The target is a PAS domain-containing protein from Rhodospirillales.

Target sequence: MVMAALEGIPDEVCTEVSFFCDYWQRLKGEAFLPSCATLDPLDFFVYLSRVFIAEGRTVDDLRIRLAGTTYRELYGFEITAKRIAELIPFEKRQDLLSSYARCLEEKKPVYEVSTMTWRERGSEVTYERILLPFGSAEQGVERILGFAQFYDSDGRKLFS

Starting antibody Fv, numbered sequentially along each chain: VH: QVQLVQSGSELKKPGASVRISCKASGYSFTALRINWVRQAPGQGLEWMGWIKANTGKPTYAQAFTGRFVFSLDTSVNTAYLQINSLEAGDTAVYYCARKVGPDPKTLTYWGQGTLVTVSS VL: QSALTQPPSASGSPGQSVTISCTGTSSEIGDDNSVSWYQQHPGSAPKLIIYEDSRRRSGVPDRFSGSKSGNTASLTVSGLQAEDEADYYCSSYLSENNYVFGGGTKLTVL

Here is the predicted structure of the unmutated complex.
């Protein structure tokens, strides 16, 4: 059986991103969006350290509701309850807020490759990230499930 | 969607230089590696090295640490391979290749190849 | 050694299965090495078909399968079709400055 490709997702992504894309497609089925009620962190327990869940209807309103332990390690503080806009460095704001905006507006998964600072190490890491919208036809997107895979400068996976 | 478009074929004499371009489109150019691969006529694939788009830092396979120079122009999302002091043995098709994600282990997207012919 | 070992040729009739091997040292093909497979038709660029030992690229038919055991990776093409006639290369990522291809296998479909 050939798995259906999602619009805007590269032909090849890491195994973990592929898992989350398939998870989202299965939960969506024929519905407009997968329901927030179907989103259960136990379904991806082994990946939970690298997951976040944001809630809100606009880019300015998006706040972290759940963040895996990797994000505390990378930022150097707990990010729960912070606004997404507060967490994005000034120099990356246009590109990264654009990704969240596209996820909210287009109601489709958004794949992004970028970098961030690992606070405790003072070094830069590269990540590939998938944003997955949840909600309904009536309300639009209400939650975004995020997952990121992190890499060192040699392309070796981190935190896996 | 992801595309790599290379410059056209070249006919050069020994001792000359050539520069091959590889223009990328479809996804962000940053945090990417652009690989170069050589294929001599009737021969297999040979990895030449890569250049990281975010730093401009090249990494060369040992056999290619001399006359071969990788560079970038991020303003036009283009990678370059320059070959100096061309020799007849440099006759080959040269490919650029990349992956969208940061994992360097695969060459998912390929340019169409550029034939360089070195003949007196 | 600058190339993984592949048989120089392989052949089969339409509808049959063919397996192409790719062998390296334990540092070239082992548990920590990711093997990929590329298909190249004459006059065309190589095309990634298998990565991470056994994962198919999106759009590649499931009659192409990859596996790895010990220091040998294998590509199996089942239900052979005329368009499968091509050169096939394996590759392995060893380090930042050492990415290696196999020598290539010409697959002929009778």
């Amino acid at each position: 059986m050939v798995m259906a490709a999602l619009e805007g997702i590269p032909d090849e992504v890491c195994t973990e991103v592929s898992f989350f894309c398939d998870y989202w497609q299965r939960l969506k089925g024929e519905a407009f969006l997968p329901s927030c009620a179907t989103l259960d962190p136990l379904d991806f327990f082994v990946y939970l350290s690298r997951v976040f869940i944001a809630e809100g209807r606009t880019v300015d309103d998006l706040r972290i509701r759940l963040a895996g332990t990797t994000y505390r390690e990378l930022y150097g503080f707990e990010i729960t309850a912070k606004r997404i806009a507060e967490l994005i460095p000034f120099e990356k704001r246009q590109d990264l807020l654009s990704s969240y905006a596209r996820c909210l507006e287009e109601k489709k998964p958004v794949y992004e490759v970028s970098t961030m600072t690992w606070r405790e190490r003072g070094s830069e890491v590269t990540y590939e990230r998938i944003l997955l919208p949840f909600g309904s036809a009536e309300q639009g997107v209400e939650r975004i499930l995020g997952f990121a895979q992190f890499y060192d400068s040699d392309g070796r996976k981190l935190f896996s | 969607q992801v595309q790599l478009v290379q410059s056209g074929s070249e006919l050069k004499k020994p001792g000359a230089s050539v520069r091959i371009s590889c223009k990328a489109s479809g996804y962000s150019f940053t945090a990417l590696r652009i690989n170069w691969v050589r294929q001599a006529p009737g021969q297999g694939l040979e990895w030449m090295g890569w250049i990281k788009a975010n730093t401009g830092k090249p990494t060369y396979a040992q056999a290619f640490t001399g006359r071969f120079v990788f560079s970038l122009d991020t303003s036009v999302n283009t990678a370059y391979l320059q070959i100096n002091s061309l020799e007849a043995g440099d006759t080959a098709v040269y490919y650029c290749a990349r992956k969208v994600g940061p994992d360097p282990k695969t060459l998912t997207y390929w340019g169409q190849g550029t034939l360089v012919t070195v003949s007196s | 050694q600058s190339a993984l070992t592949q048989p120089p040729s392989a052949s089969g009739s339409p509808g049959q299965s063919v397996t192409i091997s790719c062998t390296g040292t334990s540092s070239e093909i082992g548990d920590d090495n990711s093997v990929s497979w590329y298909q190249q038709h004459p006059g065309s660029a190589p095309k990634l078909i298998i990565y991470e030992d056994s994962r198919r690229r999106s759009g590649v038919p499931d009659r192409f399968s990859g596996s790895k055991s010990g220091n040998t990776a294998s590509l199996t093409v089942s239900g052979l079709q005329a368009e499968d006639e091509a050169d096939y290369y394996c590759s392995s990522y060893l380090s930042e400055n050492n990415y290696v291809f196999g020598g290539g296998t010409k697959l002929t479909v009778l």

All structures and binding changes described here are computed predictions, and none has been confirmed by measurement.

What happens when the starting design, the first incumbent, receives light E28→D and light R55→K? The pair is predicted to diminish binding. Light E28 in CDR-L1 has no steady target contact, whereas light R55 in CDR-L2 hydrogen-bonds to the target's T15 and V13 backbone. Lysine may not reproduce arginine's spread of donors, but the variant cannot be placed reliably and neither replacement is tested alone. Both are dropped.

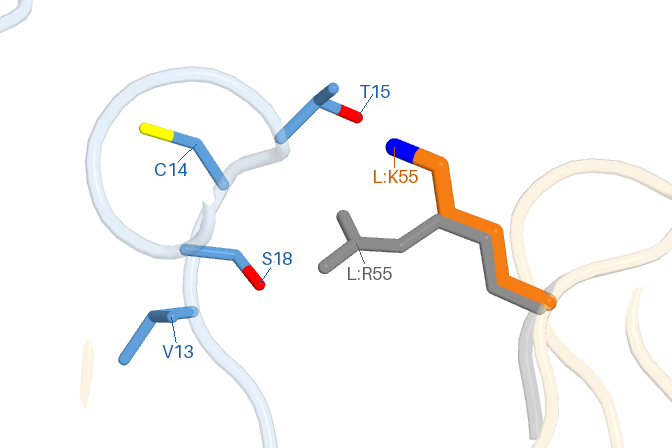
Light R55→K beside target V13, C14, T15 and S18, with the old side chain gray, the new one orange and target residues blue. In every panel, a dashed line is a polar contact in that particular model; a bond that most other predictions lack is treated as absent in the text.

How do heavy D103→E and light R57→A fare together? They are predicted to diminish binding and are set aside. Heavy D103 in CDR-H3 rests against target Y151, and light R57 in CDR-L2 forms a salt bridge with target D11. Alanine cannot supply that charge, which is a plausible cause, though the modelled complex is too uncertain to confirm it.

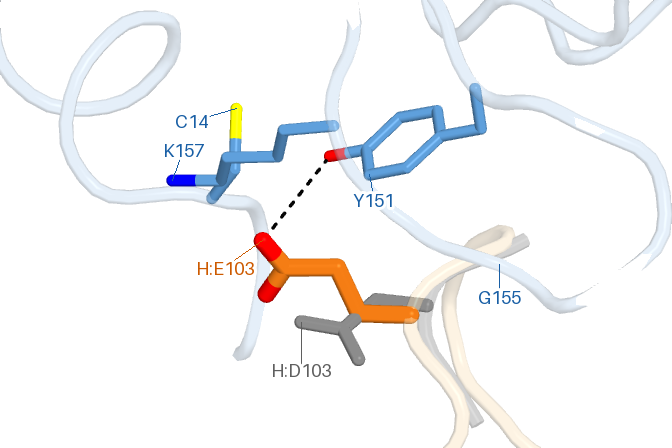
Heavy D103→E with target C14, Y151, G155 and K157.

What about heavy G101→I with heavy D103→A? Again the replacements are predicted to diminish binding, so the incumbent stays. Heavy G101 only grazes target Y111 and V113. Isoleucine could crowd or stiffen CDR-H3 there, while alanine offers target Y151 less side chain. No dependable pose emerges to distinguish these possibilities.

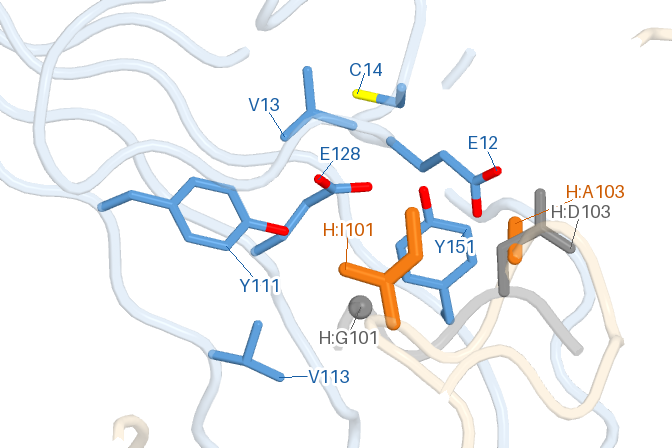
Heavy G101→I and D103→A near target Y111, V113 and Y151.

Does heavy A53→T, in CDR-H2, make a difference? It is predicted to leave binding about the same and is not kept. Neither side chain steadily touches the target, yet the pose shifts. Heavy S28 and A31 meet target S114, and heavy K52 pairs with target D154. Meanwhile heavy Y27 leaves target G8 and P10, and heavy K99 stops packing against target E12. The gains and losses appear to cancel.

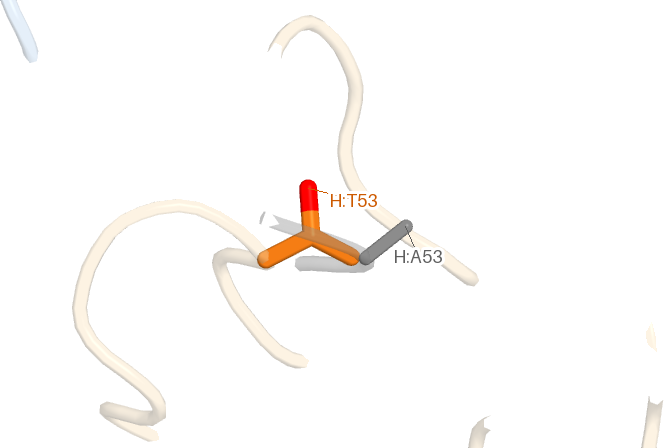
Heavy A53→T, with no target residue close enough to be drawn.

Where do heavy K99→V and light Y51→Q lead? This step is predicted to diminish binding, and the incumbent holds. Both original residues lie against target E12, with heavy K99 in CDR-H3 adding a salt bridge. The variant has no trustworthy placement, but removing a positive charge and a framework aromatic ring together probably leaves that glutamate poorly accommodated.

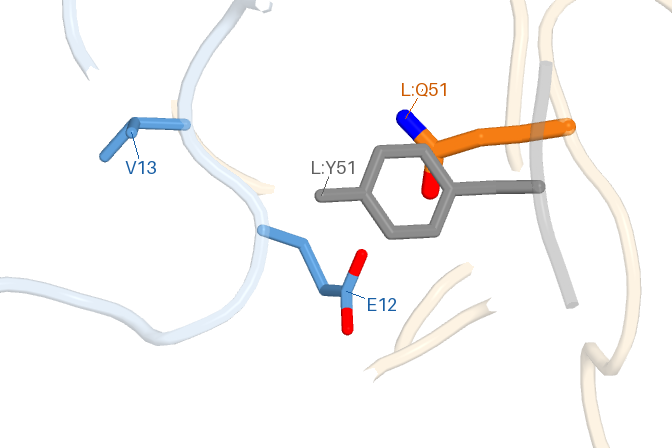
Light Y51→Q beside target E12 and V13.

What follows from heavy V100→I and heavy D103→H? The prediction is diminished binding, so neither is retained. Heavy V100 nestles against target P10 and Y111, and heavy D103 against target Y151. Both replacements add bulk to CDR-H3, and histidine also removes a negative charge. With the new arrangement unresolved, either could be responsible.

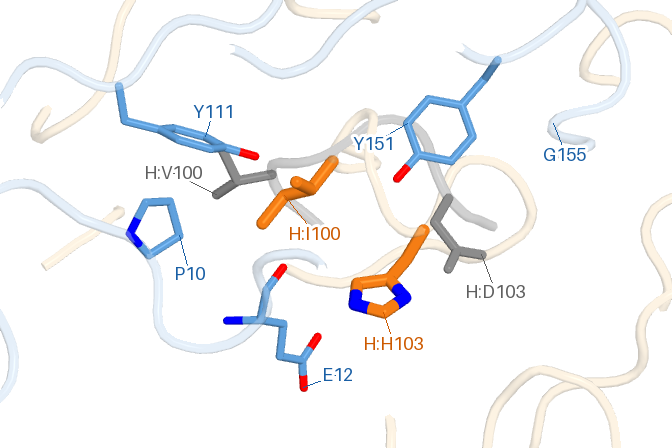
Heavy V100→I and D103→H near target P10, E12, Y111 and Y151.

What does heavy Y109→K do? It is predicted to diminish binding and is discarded. This CDR-H3 tyrosine leans on target D11 and hydrogen-bonds to its backbone. Lysine might seem a natural partner for aspartate, but the variant finds no convincing pose, suggesting that charge cannot substitute for the ring and hydroxyl here.

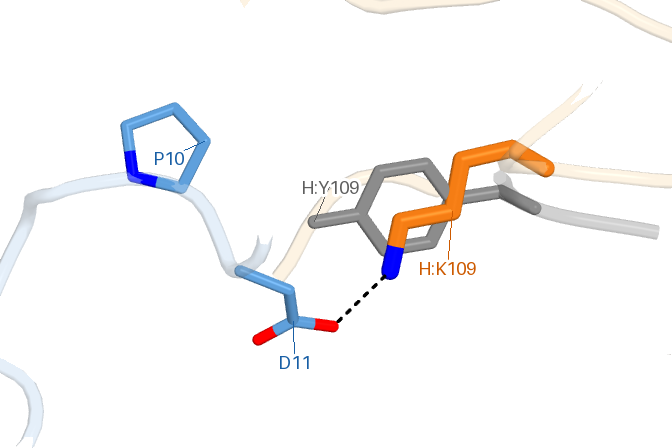
Heavy Y109→K beside target P10 and D11.

And heavy A31→K, in CDR-H1? This too is predicted to diminish binding, leaving the starting design in place. The alanine just brushes target V113 and T126. A long, charged side chain may fit poorly against these uncharged strand residues, although the variant's position is too uncertain to show a clash.

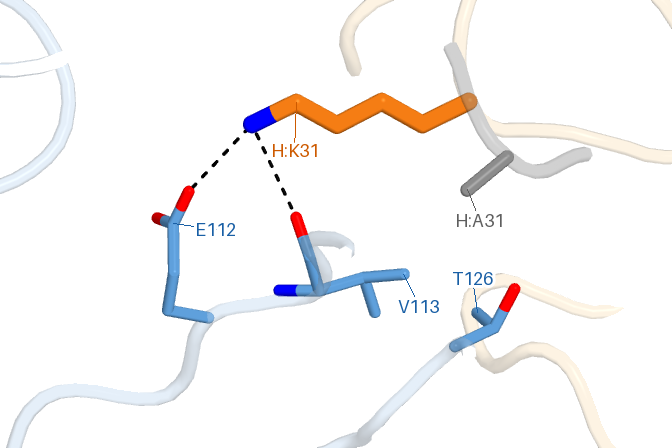
Heavy A31→K near target E112, V113 and T126.

How does the design respond to heavy P104→R, in CDR-H3? The replacement is predicted to boost binding and becomes the incumbent. Proline touches target G155, whereas arginine, in a shifted pose, lies along target E12 and V13 and hydrogen-bonds to the V13 backbone. Its reach and donor groups seem to suit this acidic loop.

Elsewhere, heavy V100 gains contact with target E12, heavy D103 with target C14, and heavy K52 a salt bridge with target D154. Heavy Y27 releases target G8 and P10, and heavy K99 no longer packs against target E12.

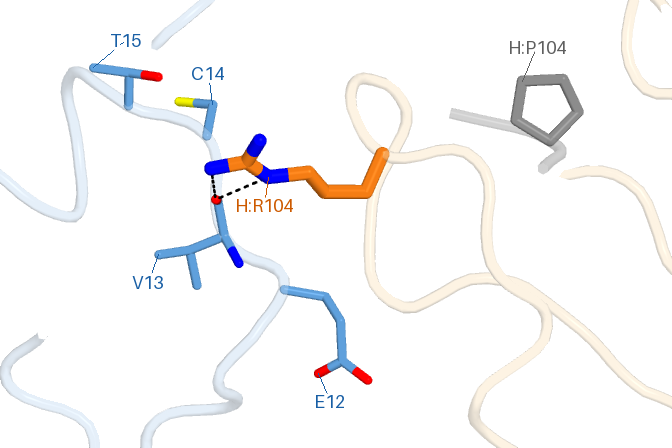
Heavy P104→R with target E12, V13, C14 and T15.

What if the same position takes heavy R104→S? Binding is predicted to diminish sharply, so arginine stays. Serine is probably too short to cover target E12 and V13 or reach the V13 backbone, and no reliable complex emerges. Merely being rid of proline therefore seems insufficient to explain the previous gain.

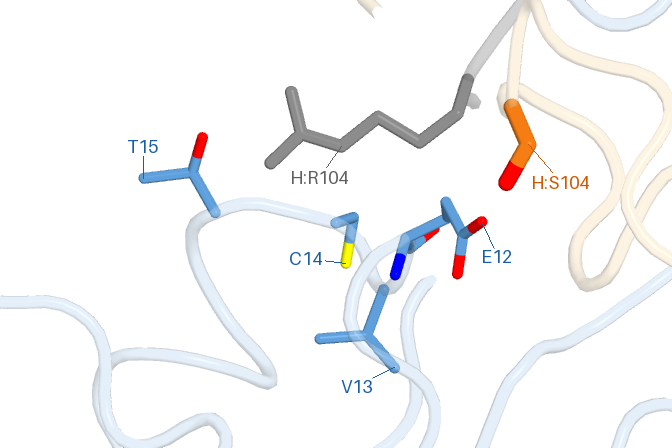
Heavy R104→S with target E12, V13, C14 and T15.

What comes of heavy D103→E with light R57→K? The pair is predicted to boost binding greatly, and both enter the incumbent. Heavy D103 already touches target C14 and Y151 and forms a salt bridge with target K157. The longer glutamate keeps these contacts, packs against K157 and hydrogen-bonds to the side chain and backbone of target T15, despite approaching the like charge of target E16. Heavy R104 also gains a hydrogen bond to T15.

Light R57 pairs only with target E12 in the preceding pose, while lysine packs against and forms salt bridges with both D11 and E12. Neither replacement can take sole credit. Heavy D103→E also appeared in an earlier losing pair, so its value may depend on heavy R104, a positive charge at light 57, or both.

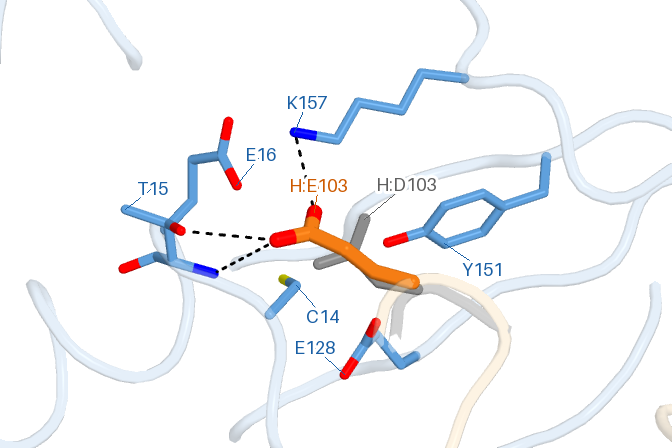
Heavy D103→E among target C14, T15, E16, Y151 and K157.

How do heavy P102→V and heavy Y109→E affect this design? They are predicted to diminish binding severely and are rejected. Heavy P102 sits against target Y151, while heavy Y109 now only skims target P10. Losing proline may loosen CDR-H3, and glutamate adds negative charge near an acidic target loop. Both explanations are tentative, since the variant cannot be positioned with confidence.

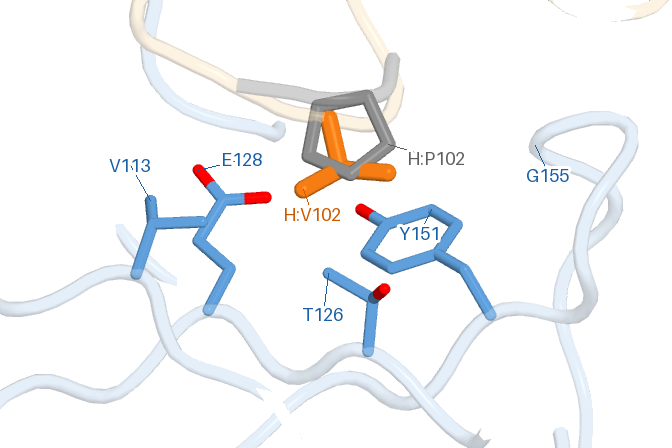
Heavy P102→V near target V113, T126, E128 and Y151.

What is the effect of heavy E103→R with heavy R104→S? A large drop in binding is predicted, and the incumbent stands. Arginine at heavy 103 retains only the contact with target Y151, giving up C14, T15 and the K157 salt bridge. Serine hardly reaches target E12 and loses the hydrogen bonds to V13 and T15. The pose shifts, and light K57 also loses target E12. Heavy R104→S alone was already very costly, so the charge reversal's share is unknown.

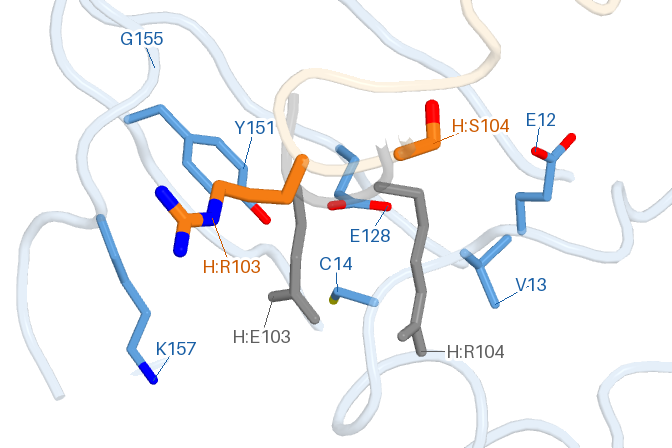
Heavy E103→R and R104→S near target E12, V13, C14, Y151 and K157.

Does light S58→D, in CDR-L2, change the picture? It is predicted to diminish binding, so serine remains. Serine hydrogen-bonds to target D11 through both backbone and side chain. Aspartate keeps the backbone bond and packs against target A5 and D11, but trades the hydroxyl's bond for a negative charge beside D11, which likely outweighs the added packing.

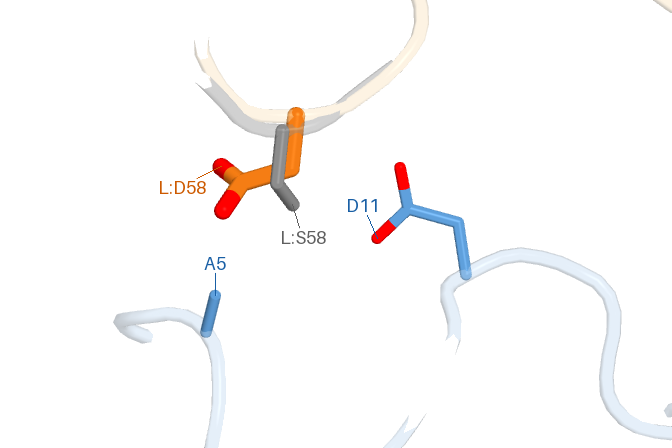
Light S58→D beside target A5 and D11.

What do heavy N54→D and light Y51→W bring? Together they are predicted to boost binding, and both are carried forward. Heavy 54 in CDR-H2 stays peripheral, grazing target E124 before and S153 after. Light W51 lies against target D11 and E12, as the tyrosine does. Its larger ring may cover them better, but the contacts do not clearly explain the gain or assign it to either replacement.

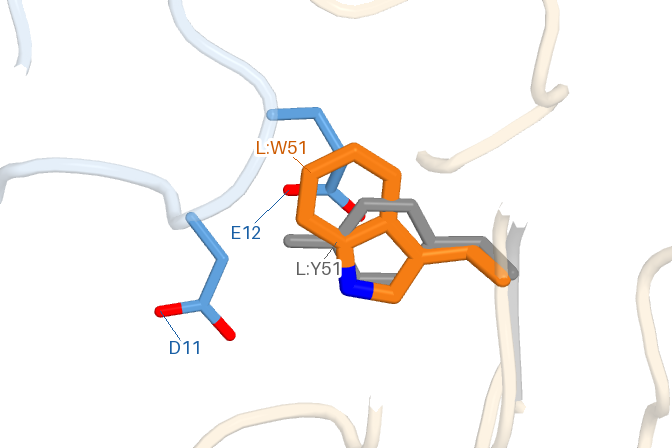
Light Y51→W beside target D11 and E12.

How do heavy V100→S and light S58→G turn out? They are predicted to diminish binding and are not adopted. Serine at heavy 100 keeps target E12 but loses valine's hydrophobic contacts with P10 and Y111. Glycine at light 58 retains only the backbone hydrogen bond to target D11. Heavy P102 gains packing against target V113, T126 and E128, but heavy E103 loses its hydrogen bonds to target T15 and its packing against K157. The cost may be spread across these losses.

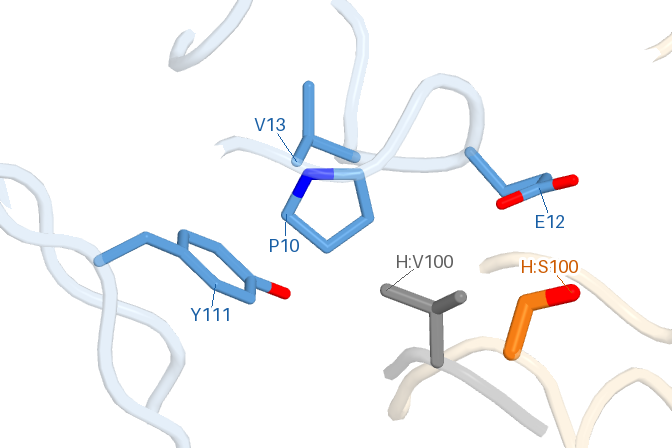
Heavy V100→S near target P10, E12, V13 and Y111.

The best design carries heavy N54→D, D103→E and P104→R with light Y51→W and R57→K. Its interface is modelled with confidence, and it is predicted to bind far better than the start.

Final sequence: VH: QVQLVQSGSELKKPGASVRISCKASGYSFTALRINWVRQAPGQGLEWMGWIKADTGKPTYAQAFTGRFVFSLDTSVNTAYLQINSLEAGDTAVYYCARKVGPERKTLTYWGQGTLVTVSS VL: QSALTQPPSASGSPGQSVTISCTGTSSEIGDDNSVSWYQQHPGSAPKLIIWEDSRRKSGVPDRFSGSKSGNTASLTVSGLQAEDEADYYCSSYLSENNYVFGGGTKLTVL

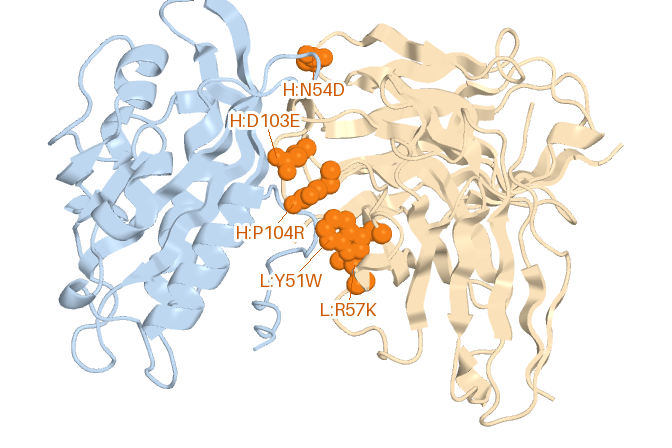
The whole final complex, with the target pale blue, the binder pale orange and side chains that differ from the start as orange spheres.

The predictions favor a binder that embraces the target's stretch from P10 to T15. Around target D11 and E12, they favor a positive lysine at light 57, a small hydroxyl side chain at light 58 and a broad aromatic ring at light 51. Heavy 104 wants arginine's reach and donors for target V13 and T15. Beside it, heavy 103 is best served by glutamate linking target T15 and K157, at least in the company of heavy R104 and light K57.

The predictions also favor keeping compact nonpolar side chains, with heavy V100 against target P10 and Y111 and heavy P102 against target Y151, while heavy S28, A31 and L32 line the target strand at V113 and S114. They argue against a negative charge at light 58, a short side chain at heavy 104 and, on the starting design's evidence, lysine at heavy 31 or 109.